The target is a DUF3892 domain-containing protein from Cytophagales.

Target sequence: MARRQVKCTTKDSMKEVTHVGGQDNYGIRFYESEPDAIHHIENGIHTYFTYADGHQAEVNVVIINGRKHLRTSSDGTTRNNLSKLPDC

Starting minibinder sequence: MEEYIRLILTLVKNGVISPKSGRRVLEILVRKMEEAERQGPGPGPYSPYDILFSKALTQVLEEENQ

Predicted complex (target, then binder):
Amino acid sequence: MARRQVKCTTKDSMKEVTHVGGQDNYGIRFYESEPDAIHHIENGIHTYFTYADGHQAEVNVVIINGRKHLRTSSDGTTRNNLSKLPDC
Amino acid sequence: MEEYIRLILTLVKNGVISPKSGRRVLEILVRKMEEAERQGPGPGPYSPYDILFSKALTQVLEEENQ
């Protein structure tokens, strides 16, 4: 089970995150679709976090209007700090 | 390839994955190396070999969760 730092995201034209990328605690780089990351979180395969300005935030699966999305623990229901990460 | 073999051995030595799982990751890498070379460069700075390795390790971790 790896702990993955999400360092960048790919967004679509609607500014929705489509992919996450980064590096895990073993130094292994990853790049995967949002649905795959959701699957890995829900099945306990990996954990994901962001790190900015000295603050670490867990990435969780949330349901918004009946659809699964990735959100950080600092986002509440309305913010999307993942979409603000640099493009991969 | 040698870099990824060293990583696998380190993960096994540290108990992150079992020796059986380490052999499985290596098997996946060997089988898919030709496909990774065909894909060419992916988006961003990540090599296709890094991505193949992370996917192989993820697959093996899923198998261990069963």

All structures and binding effects here are computed estimates that still need experimental testing.

## Design 1

What happens when the starting binder takes L11N, I51V and F53Y?

Prediction: Affinity decreases sharply, and the complex cannot be modelled reliably. Originally, L11 in helix 1 lies against target Y26, while I51 and F53 in helix 3 cover target F30, Y31 and I28. Smaller or more polar side chains may weaken these hydrophobic contacts. The start remains the incumbent, the best design so far.

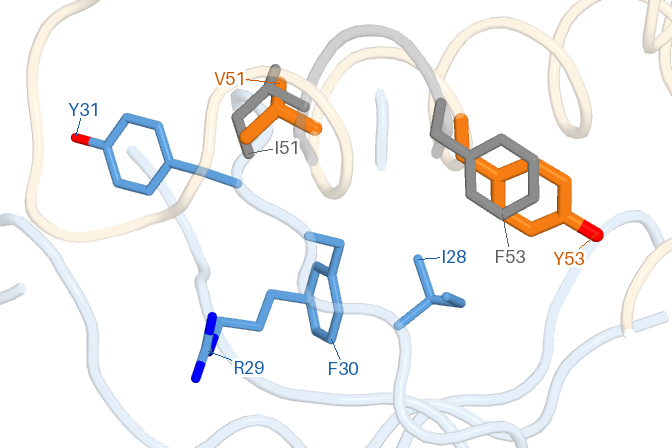
I51V and F53Y near target I28, F30 and Y31, with old side chains gray, new ones orange and target residues blue. These views use one predicted model apiece and draw its polar contacts as dashes; the text goes by what most predictions agree on, which may be fewer bonds.

## Design 2

How do F53M, S54Y and N65V fare in helix 3?

Prediction: They underperform badly in silico, leaving no credible binding geometry, and are dropped. Binder S54 hydrogen-bonds to the target's R29 backbone and nestles against F30, where tyrosine may not fit. The replaced F53 and N65 also contact target I28 and I45, so the cause is unresolved.

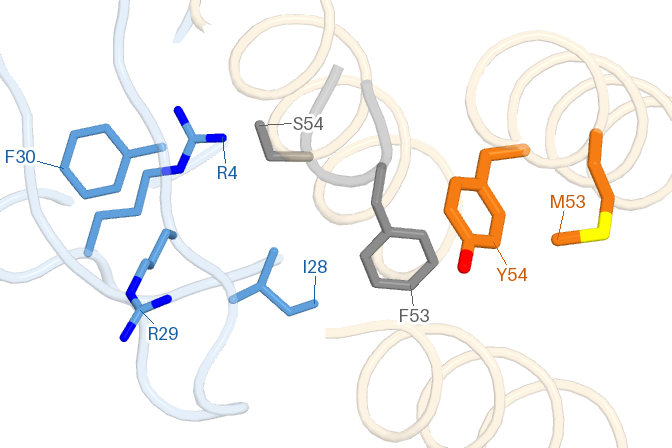
S54Y and F53M, overlaid on the earlier pose, near target I28, R29 and F30.

## Design 3

What does L61A do alone in helix 3?

Prediction: It is computed to be highly unfavorable, with no dependable pose, and is discarded. Binder L61 only grazes target M1, I45 and H46, which hardly explains the loss. Leucine may shield the interface edge or support the helix.

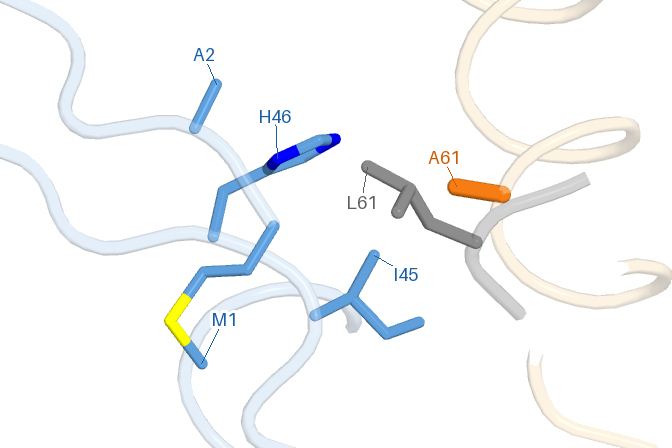
L61A near target M1, I45 and H46.

## Design 4

What about L57F, one turn earlier?

Prediction: Affinity increases greatly, making this the incumbent. Leucine only brushes target I28, whereas phenylalanine reaches A2, Y26, I28 and H46. The broad ring apparently fills an underused pocket, outweighing binder T58's lost packing against target H46.

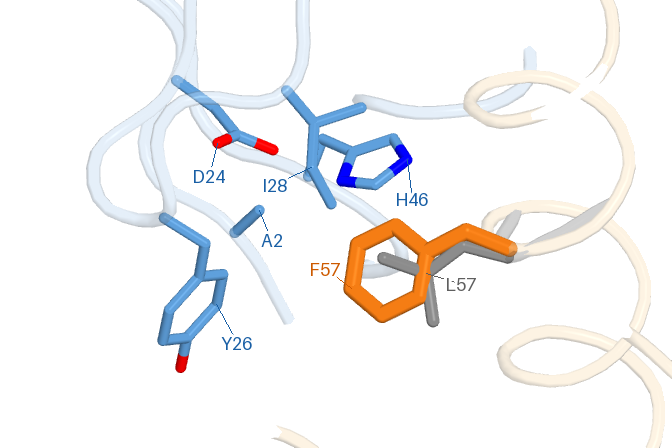
L57F among target A2, Y26, I28 and H46.

## Design 5

How does the incumbent respond to E34A and T58S?

Prediction: The effect is positive, and both are kept. Binder position 34, in helix 2, has no lasting target contact. In helix 3, serine preserves threonine's hydrogen bonds to target R4 and H46 but loses contact with H40. Elsewhere, binder E3 gains a salt bridge to target R29 and loop contacts shift, so the benefit has no clear source.

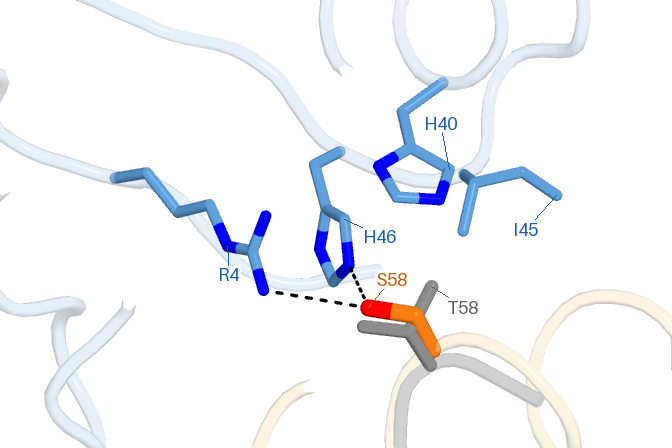
T58S near target R4, H40 and H46.

## Design 6

What follows from L7K, P43K and N65R?

Prediction: Affinity decreases, so the incumbent stands. Binder R65 gains a hydrogen bond to the target's G44 backbone. However, the lysines give up L7's contact with target I28 and P43's with target Y31, and the E3 salt bridge disappears. Together these losses may outweigh the new bond.

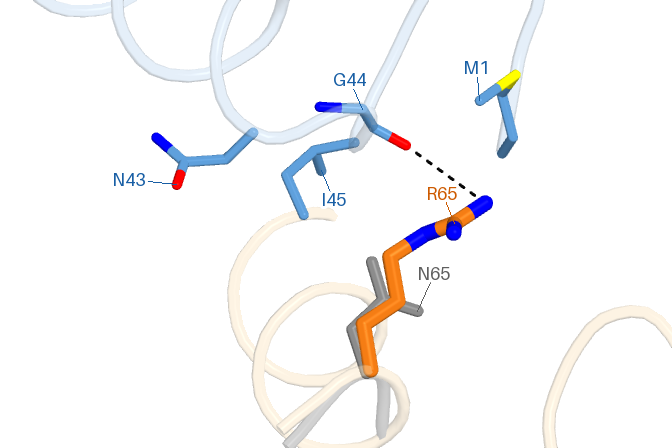
N65R near target N43, G44 and I45.

## Design 7

How do L9I and N14K in helix 1 fare with G42Q in the loop?

Prediction: The combination outperforms in silico and becomes the incumbent. Of the three, only K14 approaches the target, skimming Y26. Binder P45 regains target Y31 and C88, and binder I51 regains target F30, while other contacts fade. Any benefit is probably indirect.

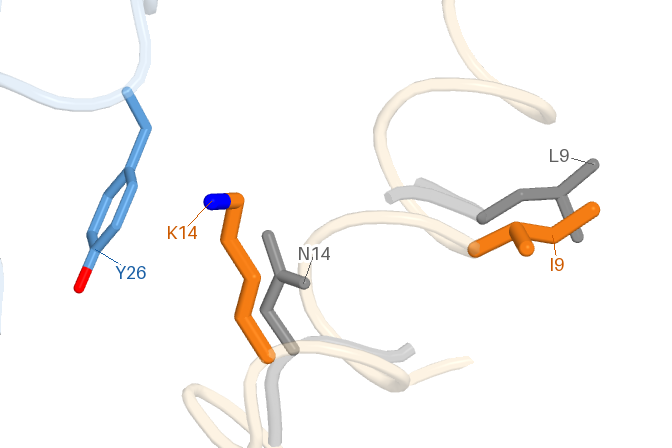
N14K and L9I, with target Y26.

## Design 8

What if L7K accompanies the reversions A34E and S58T?

Prediction: Affinity is essentially unchanged, and the incumbent stays. Binder K7 loses target I28, while T58 keeps both hydrogen bonds and recovers target H40. Effects may cancel, but either serine or threonine seems workable at 58.

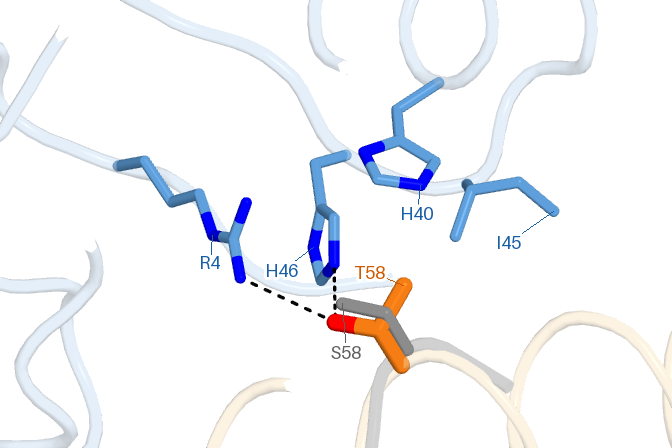
S58T near target R4, H40 and H46.

## Design 9

What do K20E in helix 2 and P43K and G44L in the loop do?

Prediction: They are computed to be favorable, and all are carried forward. Binder L44 rests against target Y31, offering the ring a nonpolar surface that glycine lacks. Binder Y46 also regains a hydrogen bond to the target's G22 backbone, though S54 loses its bond to R29. E20 and K43 make no persistent target contact, but leucine's own contribution is not isolated.

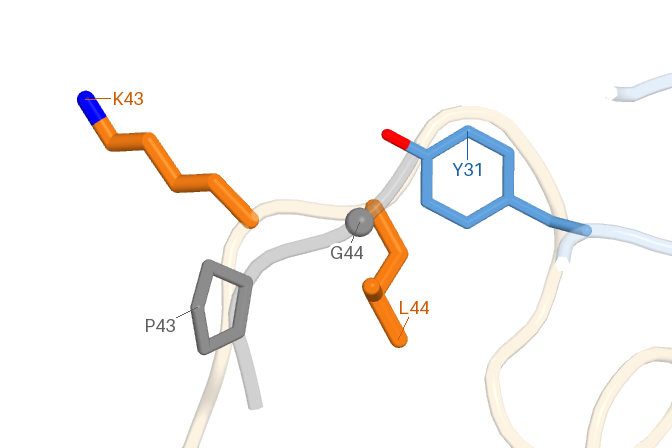
G44L and P43K, with target Y31.

## Design 10

How does helix 3 take F53H, F57M and L61Q?

Prediction: The effect is strongly negative, with no trustworthy complex, and the incumbent holds. Binder F53 and F57 both cover target I28, and L61 now meets target I45. Removing both phenyl rings and adding polarity probably dismantles this hydrophobic face.

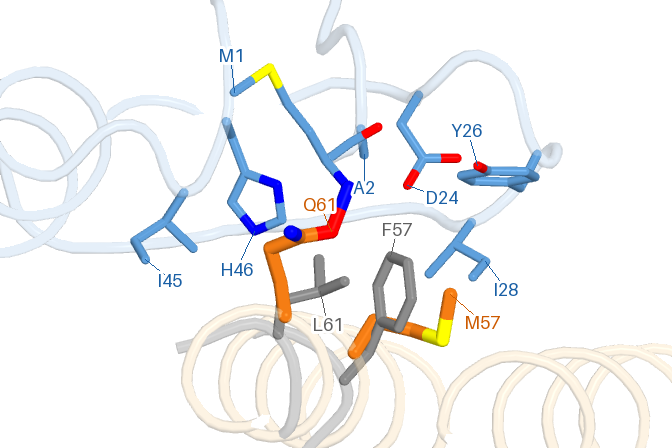
F57M and L61Q near target Y26, I28, I45 and H46.

## Design 11

What results from Y46N with F57L?

Prediction: Affinity falls steeply, and the pair is rejected. In the binder's loop, Y46 spans target G21, R29, F30 and Y31, but asparagine merely grazes R29. Leucine at 57 keeps just a faint contact with target I28. Both aromatic footprints shrink, and neighboring binder L44 and P45 lose target Y31.

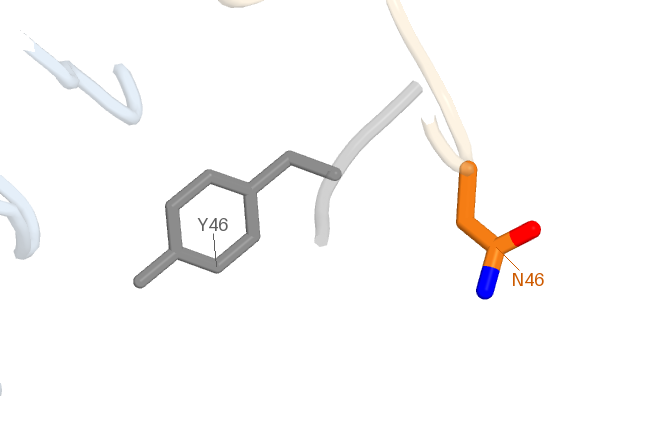
Y46N, with the old binder overlaid on the new pose and no target residue near enough to draw.

## Design 12

What if L44G and F57L restore two original residues?

Prediction: This design underperforms by a wide margin in silico and is set aside. Glycine loses target Y31, and leucine again leaves the pocket around target I28 underfilled. Design 4 suggests that position 57 explains much of the drop.

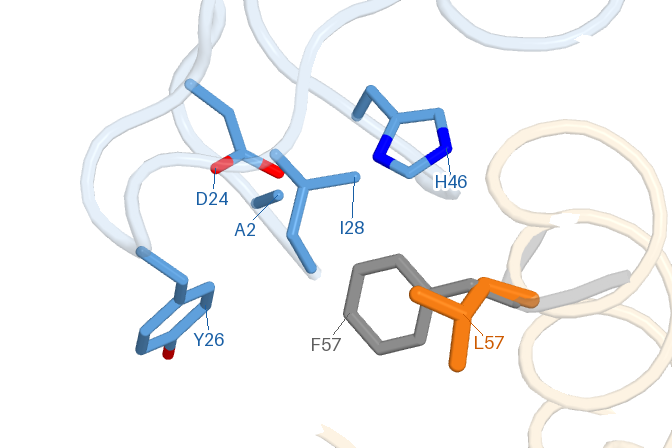
F57L among target A2, Y26, I28 and H46.

## Design 13

How do Y46E and F57N compare with the incumbent?

Prediction: They are computed to be very unfavorable, yield no convincing pose, and are not kept. Glutamate could in principle pair with target R29, but neither polar side chain replaces an aromatic ring's broad surface.

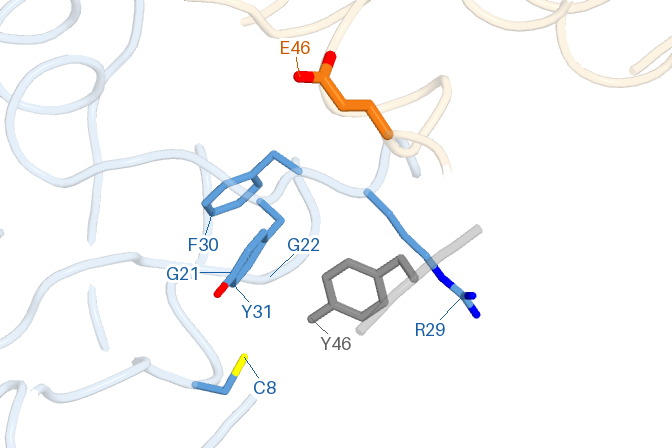
Y46E, overlaid on the earlier pose, near target G21, R29, F30 and Y31.

## Design 14

What do D50E, S54K and K55F do to helix 3?

Prediction: The effect is heavily negative, the binder's placement becomes uncertain, and the incumbent remains. Binder D50 and K55 contact the target only lightly, but S54 sits against target F30. Like tyrosine earlier, lysine may be too large there, though neither is tested alone.

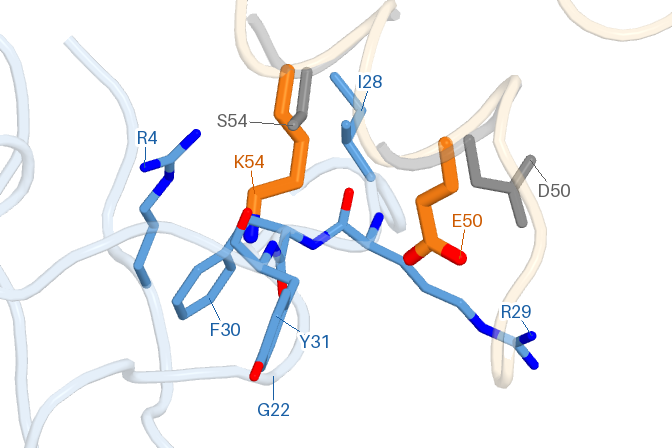
D50E and S54K, overlaid on the earlier pose, near target R4, R29 and F30.

## Design 15

What happens with L11F, Y46F and L61R?

Prediction: Affinity decreases markedly, so none is adopted. Binder F11 adds contact with target I28, but F57 loses target A2. Without tyrosine's hydroxyl, F46 loses the hydrogen bond to target G22 and no longer lies against R29. Charged R61 only skims target I45, which leucine covers. Each may contribute.

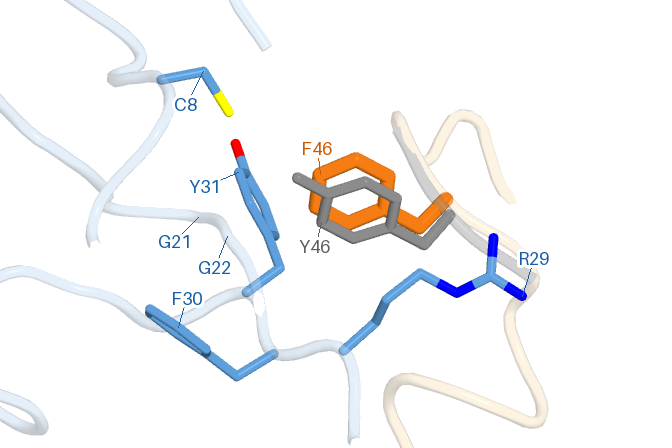
Y46F near target G22, R29, F30 and Y31.

## Design 16

How do L11V, K55R and L61F perform?

Prediction: They substantially underperform the incumbent in silico and are dropped. Binder V11 still reaches target Y26, and R55 has no lasting target contact. F61 meets target M1 instead of I45, while binder Y46 loses target G21 and F30. Hydrophobicity alone may not suffice at 61.

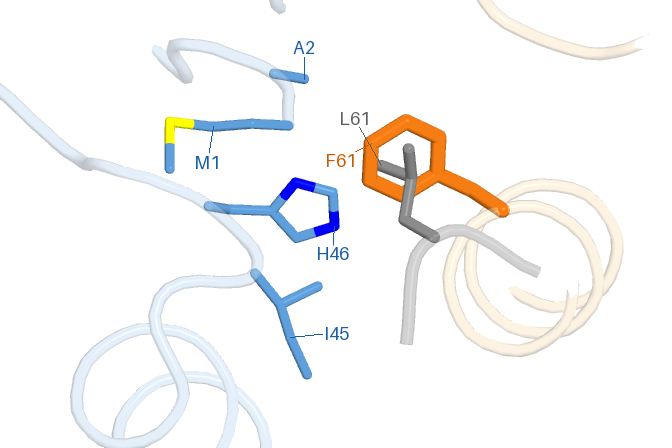
L61F near target M1, I45 and H46.

## Design 17

What comes of V16M, S54T and F57M?

Prediction: The set is computed to be strongly unfavorable, with no reliable complex, and the incumbent stays. Methionine again removes the ring at 57. Added bulk at binder 16 and 54 may also crowd target Y26 and F30.

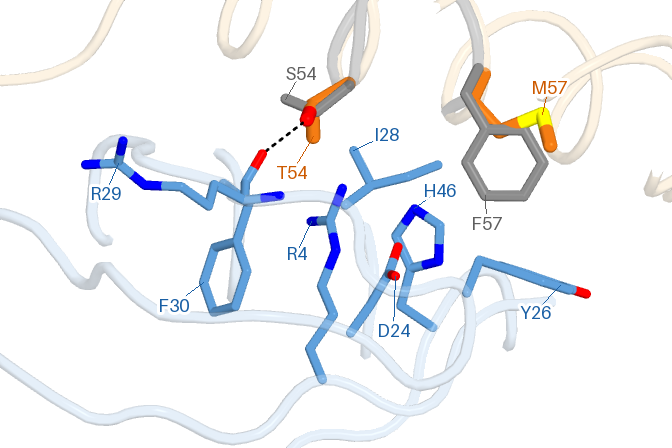
S54T and F57M, overlaid on the earlier pose, near target Y26, I28, F30 and H46.

## Design 18

What is the effect of L7F in helix 1 with V16P in the following loop?

Prediction: Affinity decreases, and neither is kept. Binder F7 retains target I28 and adds G27, while P16 still meets target Y26. Binder E62 loses packing against target H39, but the contacts do not clearly explain the decline. Proline may strain the loop.

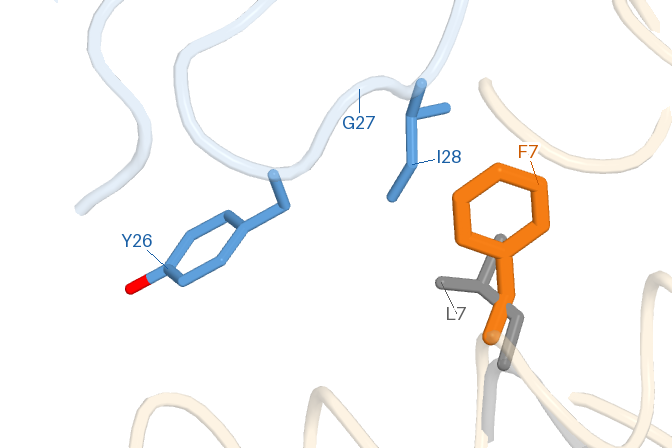
L7F near target Y26, G27 and I28.

## What the target wants

Design 9 is the best overall, with predicted affinity far above the start. It carries L9I, N14K, K20E, E34A, G42Q, P43K, G44L, L57F and T58S.

Final sequence: MEEYIRLIITLVKKGVISPESGRRVLEILVRKMAEAERQGPQKLPYSPYDILFSKAFSQVLEEENQ

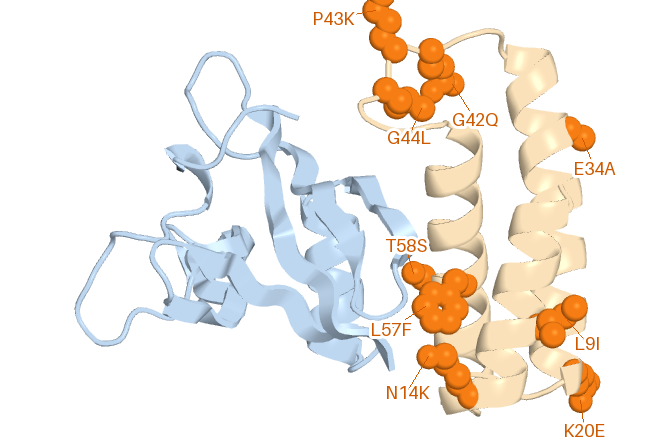
The final complex, with target pale blue, binder pale orange and side chains changed from the start as orange spheres.

The predictions favor two aromatic anchors on the binder. F57, the only gain isolated by a single substitution, fills the pocket formed by target A2, Y26, I28 and H46. Y46 covers target G21, R29, F30 and Y31 and hydrogen-bonds to the G22 backbone.

Around them, the models favor nonpolar binder side chains: L11 and V16 against target Y26, L7 and F53 against target I28, L44, P45 and I51 against target Y31, and L61 against target I45. Binder position 58 suits a small hydroxyl-bearing residue that bonds to target R4 and H46, while binder E62 bonds to target H39.

The predictions argue against replacing either anchor, exchanging L61 or enlarging S54, although the evidence at 46 and 54 comes entirely from combined substitutions.